Q: The target is a Sel1 repeat family protein from an unclassified Sphingomonas: MHSGDEGLRWLDLGIRYSSGTDDTRIDLVEAHKWFNLAAMSGLDTAQEWRSEIATDMTARQIAQAQKAARAFVAMGARVN

The starting binder is this nanobody: EVQLVESGGGLVQPGGSLRLSCAASGYTFSISLMGWYRQAPGKGREFVAAISRRGTKSYADSVKGRFTISRDNSKNTVYLQMNSLRAEDTAVYYCAARLSSDTGERYWGQGTQVTVSS

Predicted structure:
């Protein structure tokens, strides 16, 4: 079960990976994955951010991110 | 190269407001995302707000409802309107930009100090 706080935390992770920090290098594959997950929790802003960063990604990178998001969901979905 | 210059910081009482500005210059055509980060003494730099090329906005949970990020369509300038300021908002605020062609690199401004104290 995902709480509403998890979706917001996933959105924050997506932003962190798409913009970077001193401790986190930019990684658009990770960003896209986390935006996918946040969008599944109902956050429309995450869908918008996912679309924005996709313009800077290759098709292979997008496929990698989608696969990672599906794997994450599959693990959580088995609990339910 | 891209240069980022922040302004608008200062000393303000709790409950007060400040407006930060970040002007981008140089090779700004390729900027895909601009944002604000802050660093309090002894802490790491944390995300505050971001705005995309097309105007999509996002905020850290701790500032939602109090801070508003915006951009000037004509000037490559991003603003942070900070309302209802609290002591916990005290930090150096940094503007940051990510380029579309340099996905592994981010540009930072020099920082501007915001101090919320009575």
């Amino acid at each position: 079960m995902h709480s509403g706080d998890e979706g917001l935390r996933w959105l924050d992770l997506g932003i962190r990976y798409s913009s970077g920090t001193d401790d986190t290098r930019i990684d658009l594959v990770e960003a896209h994955k986390w935006f996918n997950l946040a969008a599944m929790s109902g956050l429309d802003t995450a869908q918008e951010w996912r679309s924005e960063i996709a313009t800077d990604m290759t098709a292979r990178q997008i496929a990698q991110a989608q696969k990672a998001a599906r794997a994450f969901v599959a693990m959580g979905a088995r609990v339910n | 190269e891209v240069q980022l210059v922040e302004s608008g910081g200062g000393l303000v009482q709790p409950g007060g407001s400040l407006r930060l500005s970040c002007a981008a210059s140089g090779y700004t055509f390729s900027i895909s995302l601009m944002g604000w980060y802050r660093q309090a003494p002894g802490k790491g730099r944390e995300f505050v707000a971001a705005i995309s090329r097309r105007g999509t906005k996002s905020y850290a949970d701790s500032v939602k409802g109090r801070f508003t990020i915006s951009r000037d369509n004509s000037k490559n300038t991003v603003y942070l309107q900070m309302n209802s300021l609290r002591a916990e908002d005290t930090a150096v605020y940094y503007c940051a930009a990510r380029l579309s062609s340099d996905t592994g690199e981010r540009y930072w401004g020099q920082g501007t100090q915001v101090t919320v104290s009575s």

How does it sit, numbering each chain sequentially?

A: All structures and binding effects here are model predictions, not experimental findings. In CDR2, S52 and R54 hydrogen-bond to target E52 and S51 respectively, while A50, T56 and S58 join CDR1's L33 around target W49. R53 and CDR3's R98 form salt bridges with target D56. Framework F47 rests on target I15, and Y37, R45 and CDR3's R106 hold the target's G20–D22 loop.

Q: What would you expect T56→I + S100→Y to do to binding?

A: Probably weaken it. T56 lies against target E48 and W49, and S100 grazes target D56. The variant cannot be placed reliably, so contacts do not reveal which substitution hurts.

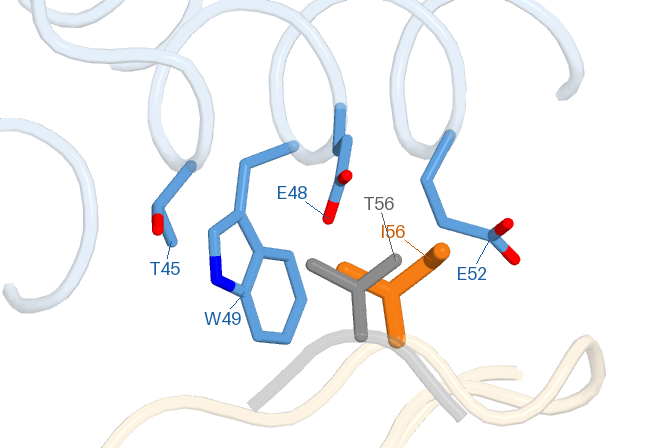
T56→I, with the old side chain gray, the new one orange, and target T45, E48, W49 and E52 blue. Each close-up shows one of several predicted models, with close polar atoms joined by dashes; some don't hold up in repeat predictions, and the text doesn't count them.

Q: How would you describe the impact of S32→G + L33→N + T56→N?

A: Negligible, most likely, so the start remains the incumbent. G32 loses a faint contact with target D56. Both asparagines stay against target W49; N33 trades packing on target S19 for a hydrogen bond to S18, while N56 and the R54 backbone bond to target E52. The new bonds may merely repay the cost of burying polar groups.

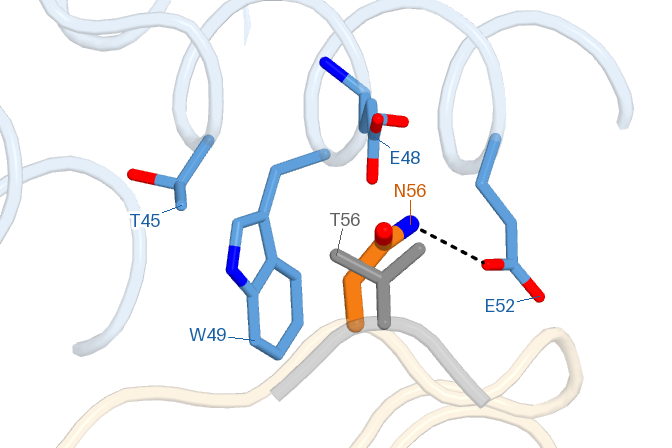
T56→N beside target E48, W49 and E52.

Q: Is binding preserved, improved or reduced following I51→N + K57→G?

A: Reduced, the model predicts, with no dependable pose. Both original CDR2 residues only brush the target, so the cause may be internal: asparagine could disturb the nanobody's core, and glycine could loosen the strand.

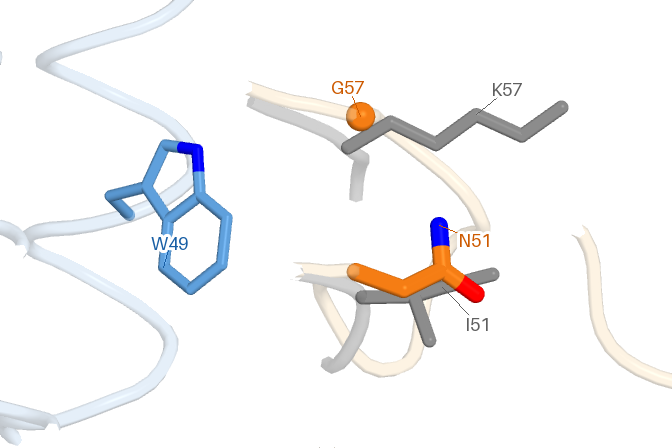
I51→N and K57→G near target W49.

Q: What should T56→I + T103→D + R106→Q do to binding?

A: Probably weaken it. R106 lies along target S19, G20 and T21, bonding to the S19 and G20 backbone. T56 touches target E48 and W49, while T103 has no steady partner. The variant's placement is uncertain, and no single substitution can be blamed.

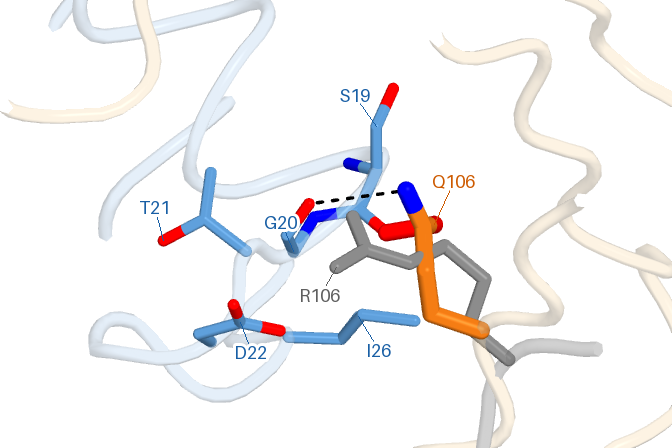
R106→Q beside target S19, G20, T21 and I26.

Q: What is the impact of K57→I?

A: Negligible, most likely, and it is not kept. Either side chain only skims target T45 and W49. R53 loses its salt bridge to target D56, which suggests that pairing is dispensable.

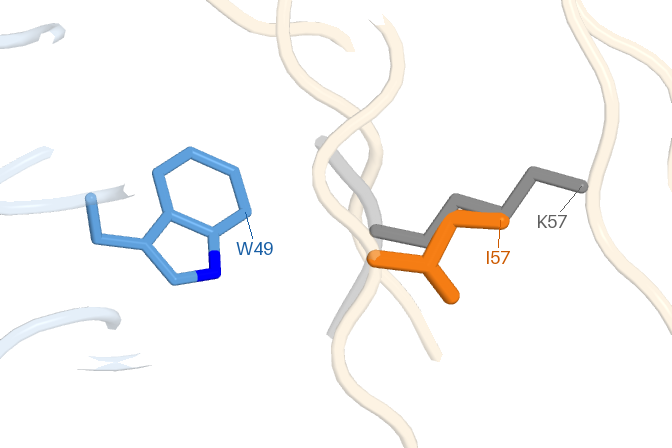
K57→I near target W49.

Q: Does R54→P preserve, improve or reduce binding?

A: It is predicted to reduce it. Arginine hydrogen-bonds to target S51 and pairs with the acidic E52 beside it. Proline can do neither and restricts the backbone, which may explain why no clear pose emerges.

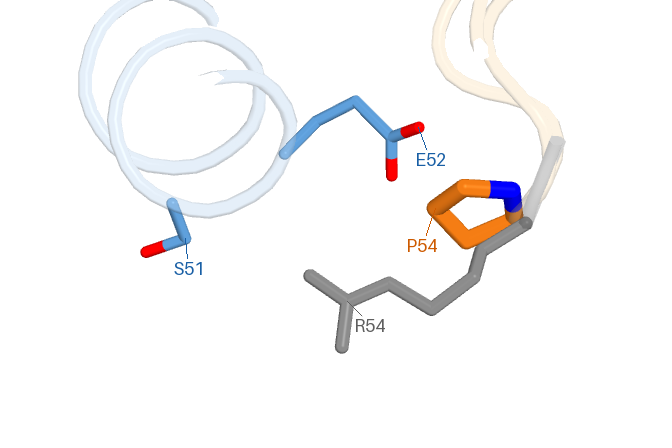
R54→P beside target S51 and E52.

Q: What do you expect from L33→T + R106→F?

A: Probably weaker binding, with no trustworthy placement. Threonine may fill the space between target S19 and W49 less well, and phenylalanine cannot supply arginine's hydrogen bonds to the target backbone. Either could be responsible.

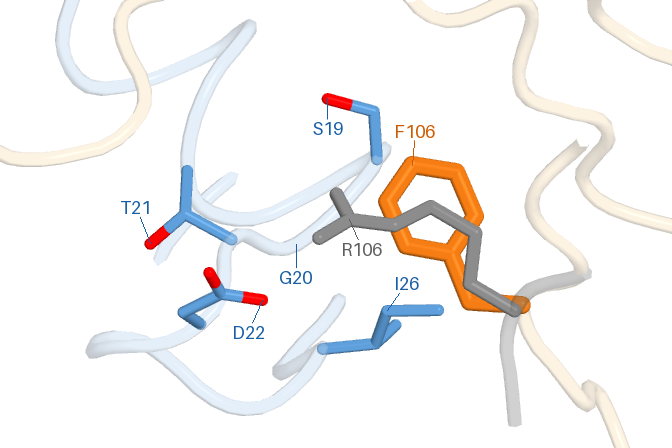
R106→F laid onto the incumbent's pose, beside target S19, G20 and T21.

Q: How would you describe the effect of R54→Y?

A: Negative, most likely, and the pose is unresolved. Tyrosine lacks the charge and flexible reach that arginine brings to target S51 and E52. With proline also faring worse, the side chain itself seems to matter.

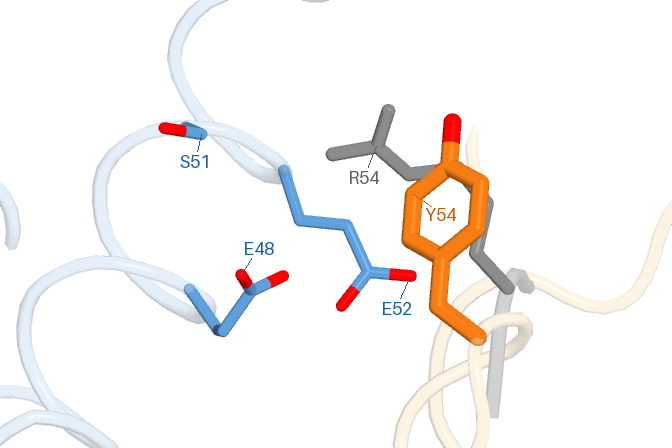
R54→Y beside target E48, S51 and E52.

Q: Is binding preserved, improved or reduced with L33→R?

A: Reduced, by prediction, so the start is still the incumbent. Leucine nestles against target S19 and W49. No reliable structure shows the arginine, but a long, charged side chain plausibly fits this spot poorly.

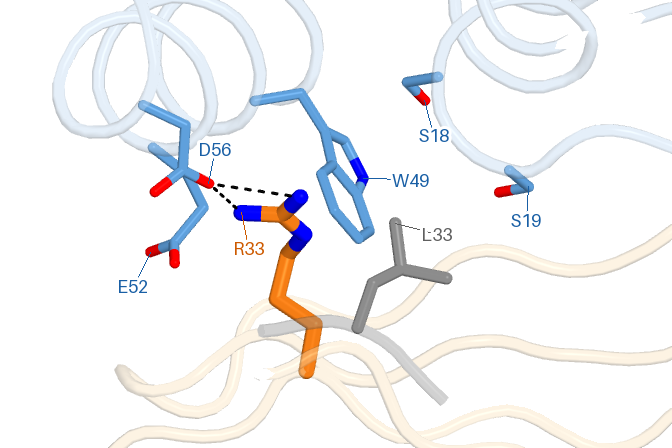
L33→R among target S18, S19, W49, E52 and D56.

Q: What would T56→L + S58→Y + R106→Q do to binding?

A: Probably strengthen it greatly, and this becomes the incumbent. L56 keeps the contacts with target E48 and W49. Where serine touches target I15 and W49, Y58 covers target L11 and I15 and hydrogen-bonds to D12. Q106 keeps the backbone bond to target S19, leaves G20 and T21, and meets I26.

Elsewhere, Y37 gains contacts with target S19 and G20, the R54 backbone bonds to target E52, and A50 leaves target W49. Tyrosine's ring and hydroxyl seem well matched to a hydrophobic patch edged by an acid, but the credit belongs to the trio.

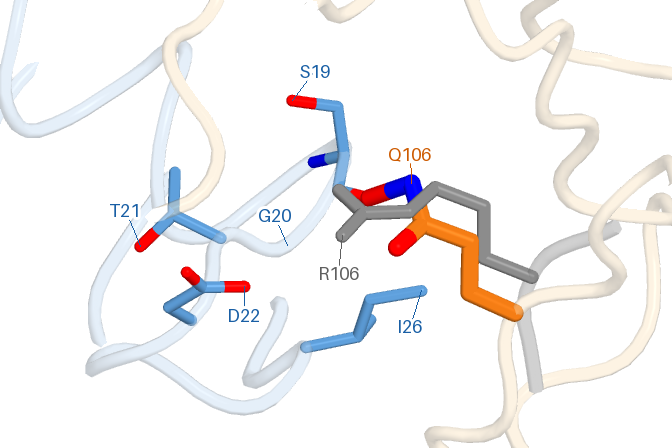
R106→Q with target S19, G20, T21, D22 and I26.

Q: What impact does D102→P have?

A: Positive, most likely, and it is carried forward. In CDR3, aspartate hardly reaches target D56 and Q61, whereas proline rests on target T58 and bonds through its backbone to Q61. Stiffening the loop or removing a charge near an acid may help. The gain comes although S52 loses its packing, and R54 its salt bridge, with target E52.

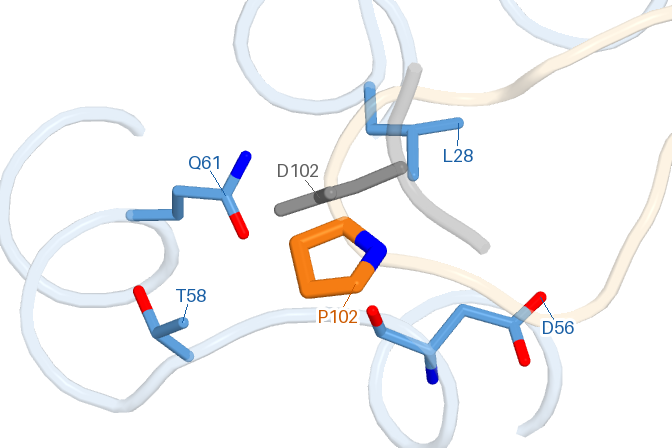
D102→P near target D56, T58 and Q61.

Q: Does Y58→F leave binding preserved, improved or reduced?

A: Reduced, in the model. Phenylalanine still covers target L11 and I15 but loses the packing and hydrogen bond with D12. Only the hydroxyl differs, so that bond appears valuable, and tyrosine stays.

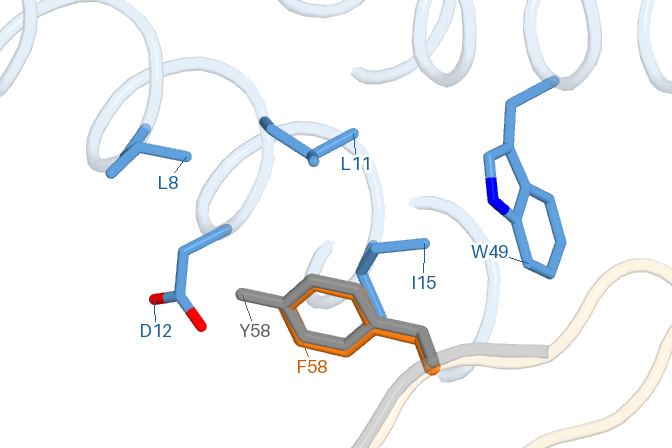
Y58→F beside target L11, D12 and I15.

Q: What would you expect of K57→M + R98→V + G104→V?

A: Probably much weaker binding. V98 touches target S19 and I26 but gives up arginine's salt bridge to D56, backbone bond to S18 and contact with L28. V104 settles against target I26 and L28, and M57 stays peripheral. S32 and Y37 also lose hydrogen bonds, while CDR2 gains contacts. Losing R98 is the likeliest cause, though it is not isolated.

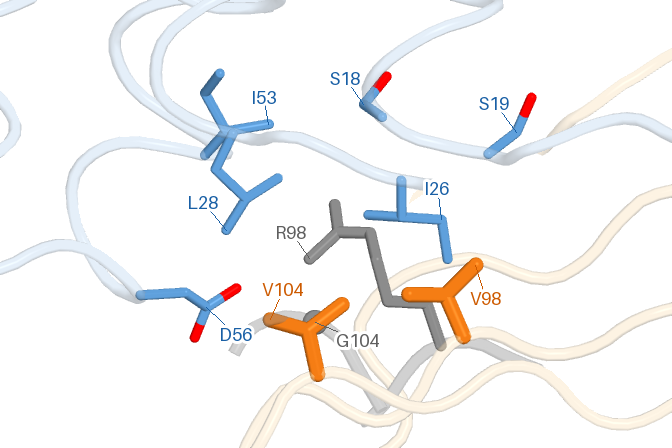
R98→V and G104→V among target S18, S19, I26, L28 and D56.

Q: How would you describe the impact of Y58→E + R98→I + P102→G?

A: Strongly negative, most likely, with no credible pose. Glutamate would put a negative charge near target D12, isoleucine cannot pair with target D56, and glycine lacks the ring that meets target T58. Their separate shares are unknown.

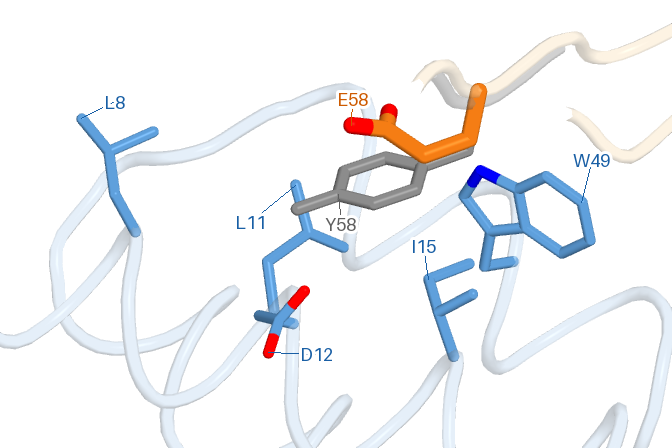
Y58→E laid onto the incumbent's pose, beside target L11, D12 and I15.

Q: Is binding preserved, improved or reduced following M34→V + S101→G?

A: Improved, the model predicts, and both join the incumbent. S101 only grazes target L28 and D56, whereas the G101 backbone hydrogen-bonds to that aspartate, perhaps because glycine lets CDR3 bend closer. S100 loses its own bond to target D56, and Y37 its packing on target G20. Position 34 has no steady target contact either way, but could act through the fold.

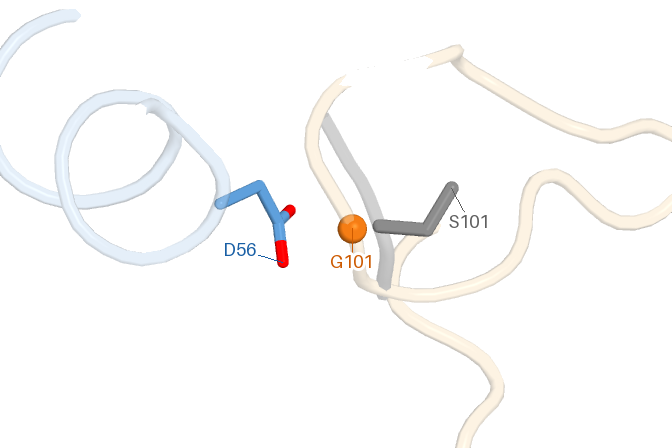
S101→G beside target D56.

Q: What would T103→D do to binding, if anything?

A: Probably nothing. Neither residue at this CDR3 position holds a lasting contact with the target, and the incumbent stands.

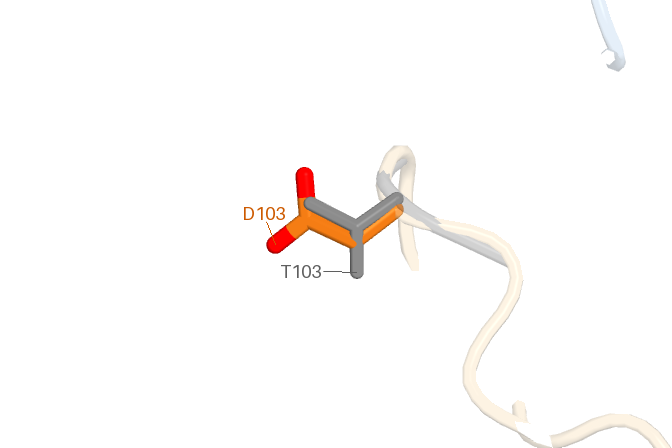
T103→D, with no target residue close enough to draw.

Q: What is the impact of S52→E?

A: Strongly negative, most likely. The binder's small serine sits against target W49 and hydrogen-bonds to target E52. The variant has no settled pose, but glutamate would plausibly crowd the tryptophan and repel the acid.

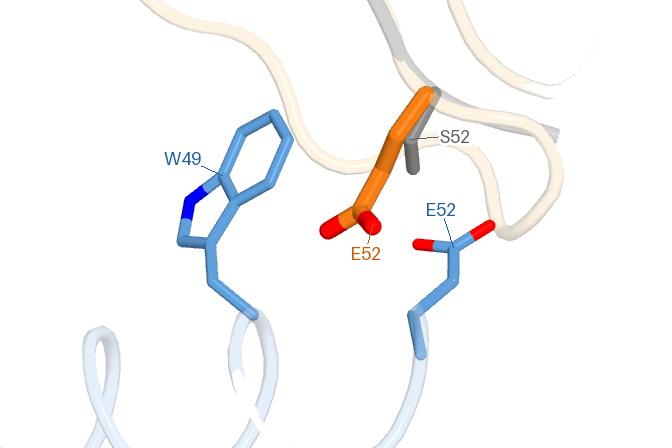
S52→E laid onto the incumbent's pose, beside target W49 and E52.

Q: Which design comes out best?

A: The one carrying M34→V + T56→L + S58→Y + S101→G + D102→P + R106→Q. It has a confidently modelled interface and is predicted to bind far better than the start: EVQLVESGGGLVQPGGSLRLSCAASGYTFSISLVGWYRQAPGKGREFVAAISRRGLKYYADSVKGRFTISRDNSKNTVYLQMNSLRAEDTAVYYCAARLSGPTGEQYWGQGTQVTVSS

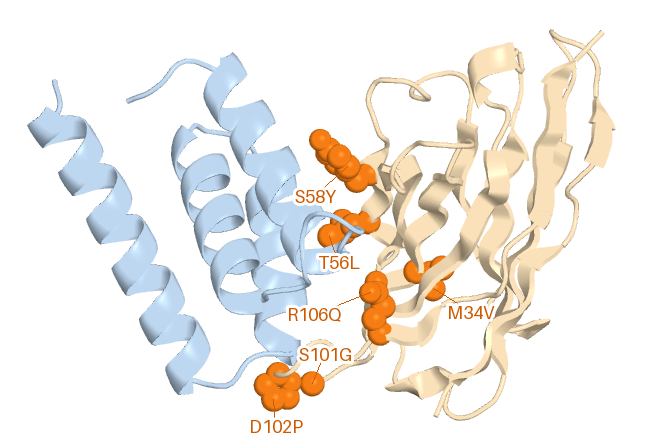
The final complex, with the target pale blue, the binder pale orange and the substituted side chains as orange spheres.

Q: What does this target want from a binder?

A: The predictions favor hydrogen-bond donors facing its acids and snug packing on its hydrophobic patches. In CDR2, that means tyrosine at 58 for target L11, D12 and I15, a small serine at 52, arginine at 54 for target S51 and E52, and leucine at 56 alongside L33 on target W49. In CDR3, they favor arginine at 98 and glycine at 101 for target D56, proline at 102 for target T58 and Q61, and glutamine at 106 for target S19 and I26. Support for the choices at 56, 98, 101 and 106 comes only from combined substitutions. Framework Y37, R45 and F47 complete the interface but are never varied.

The predictions argue against glutamate at 52, arginine at 33, proline or tyrosine at 54, removing the hydroxyl at 58 and, less directly, branched hydrophobic residues at 98.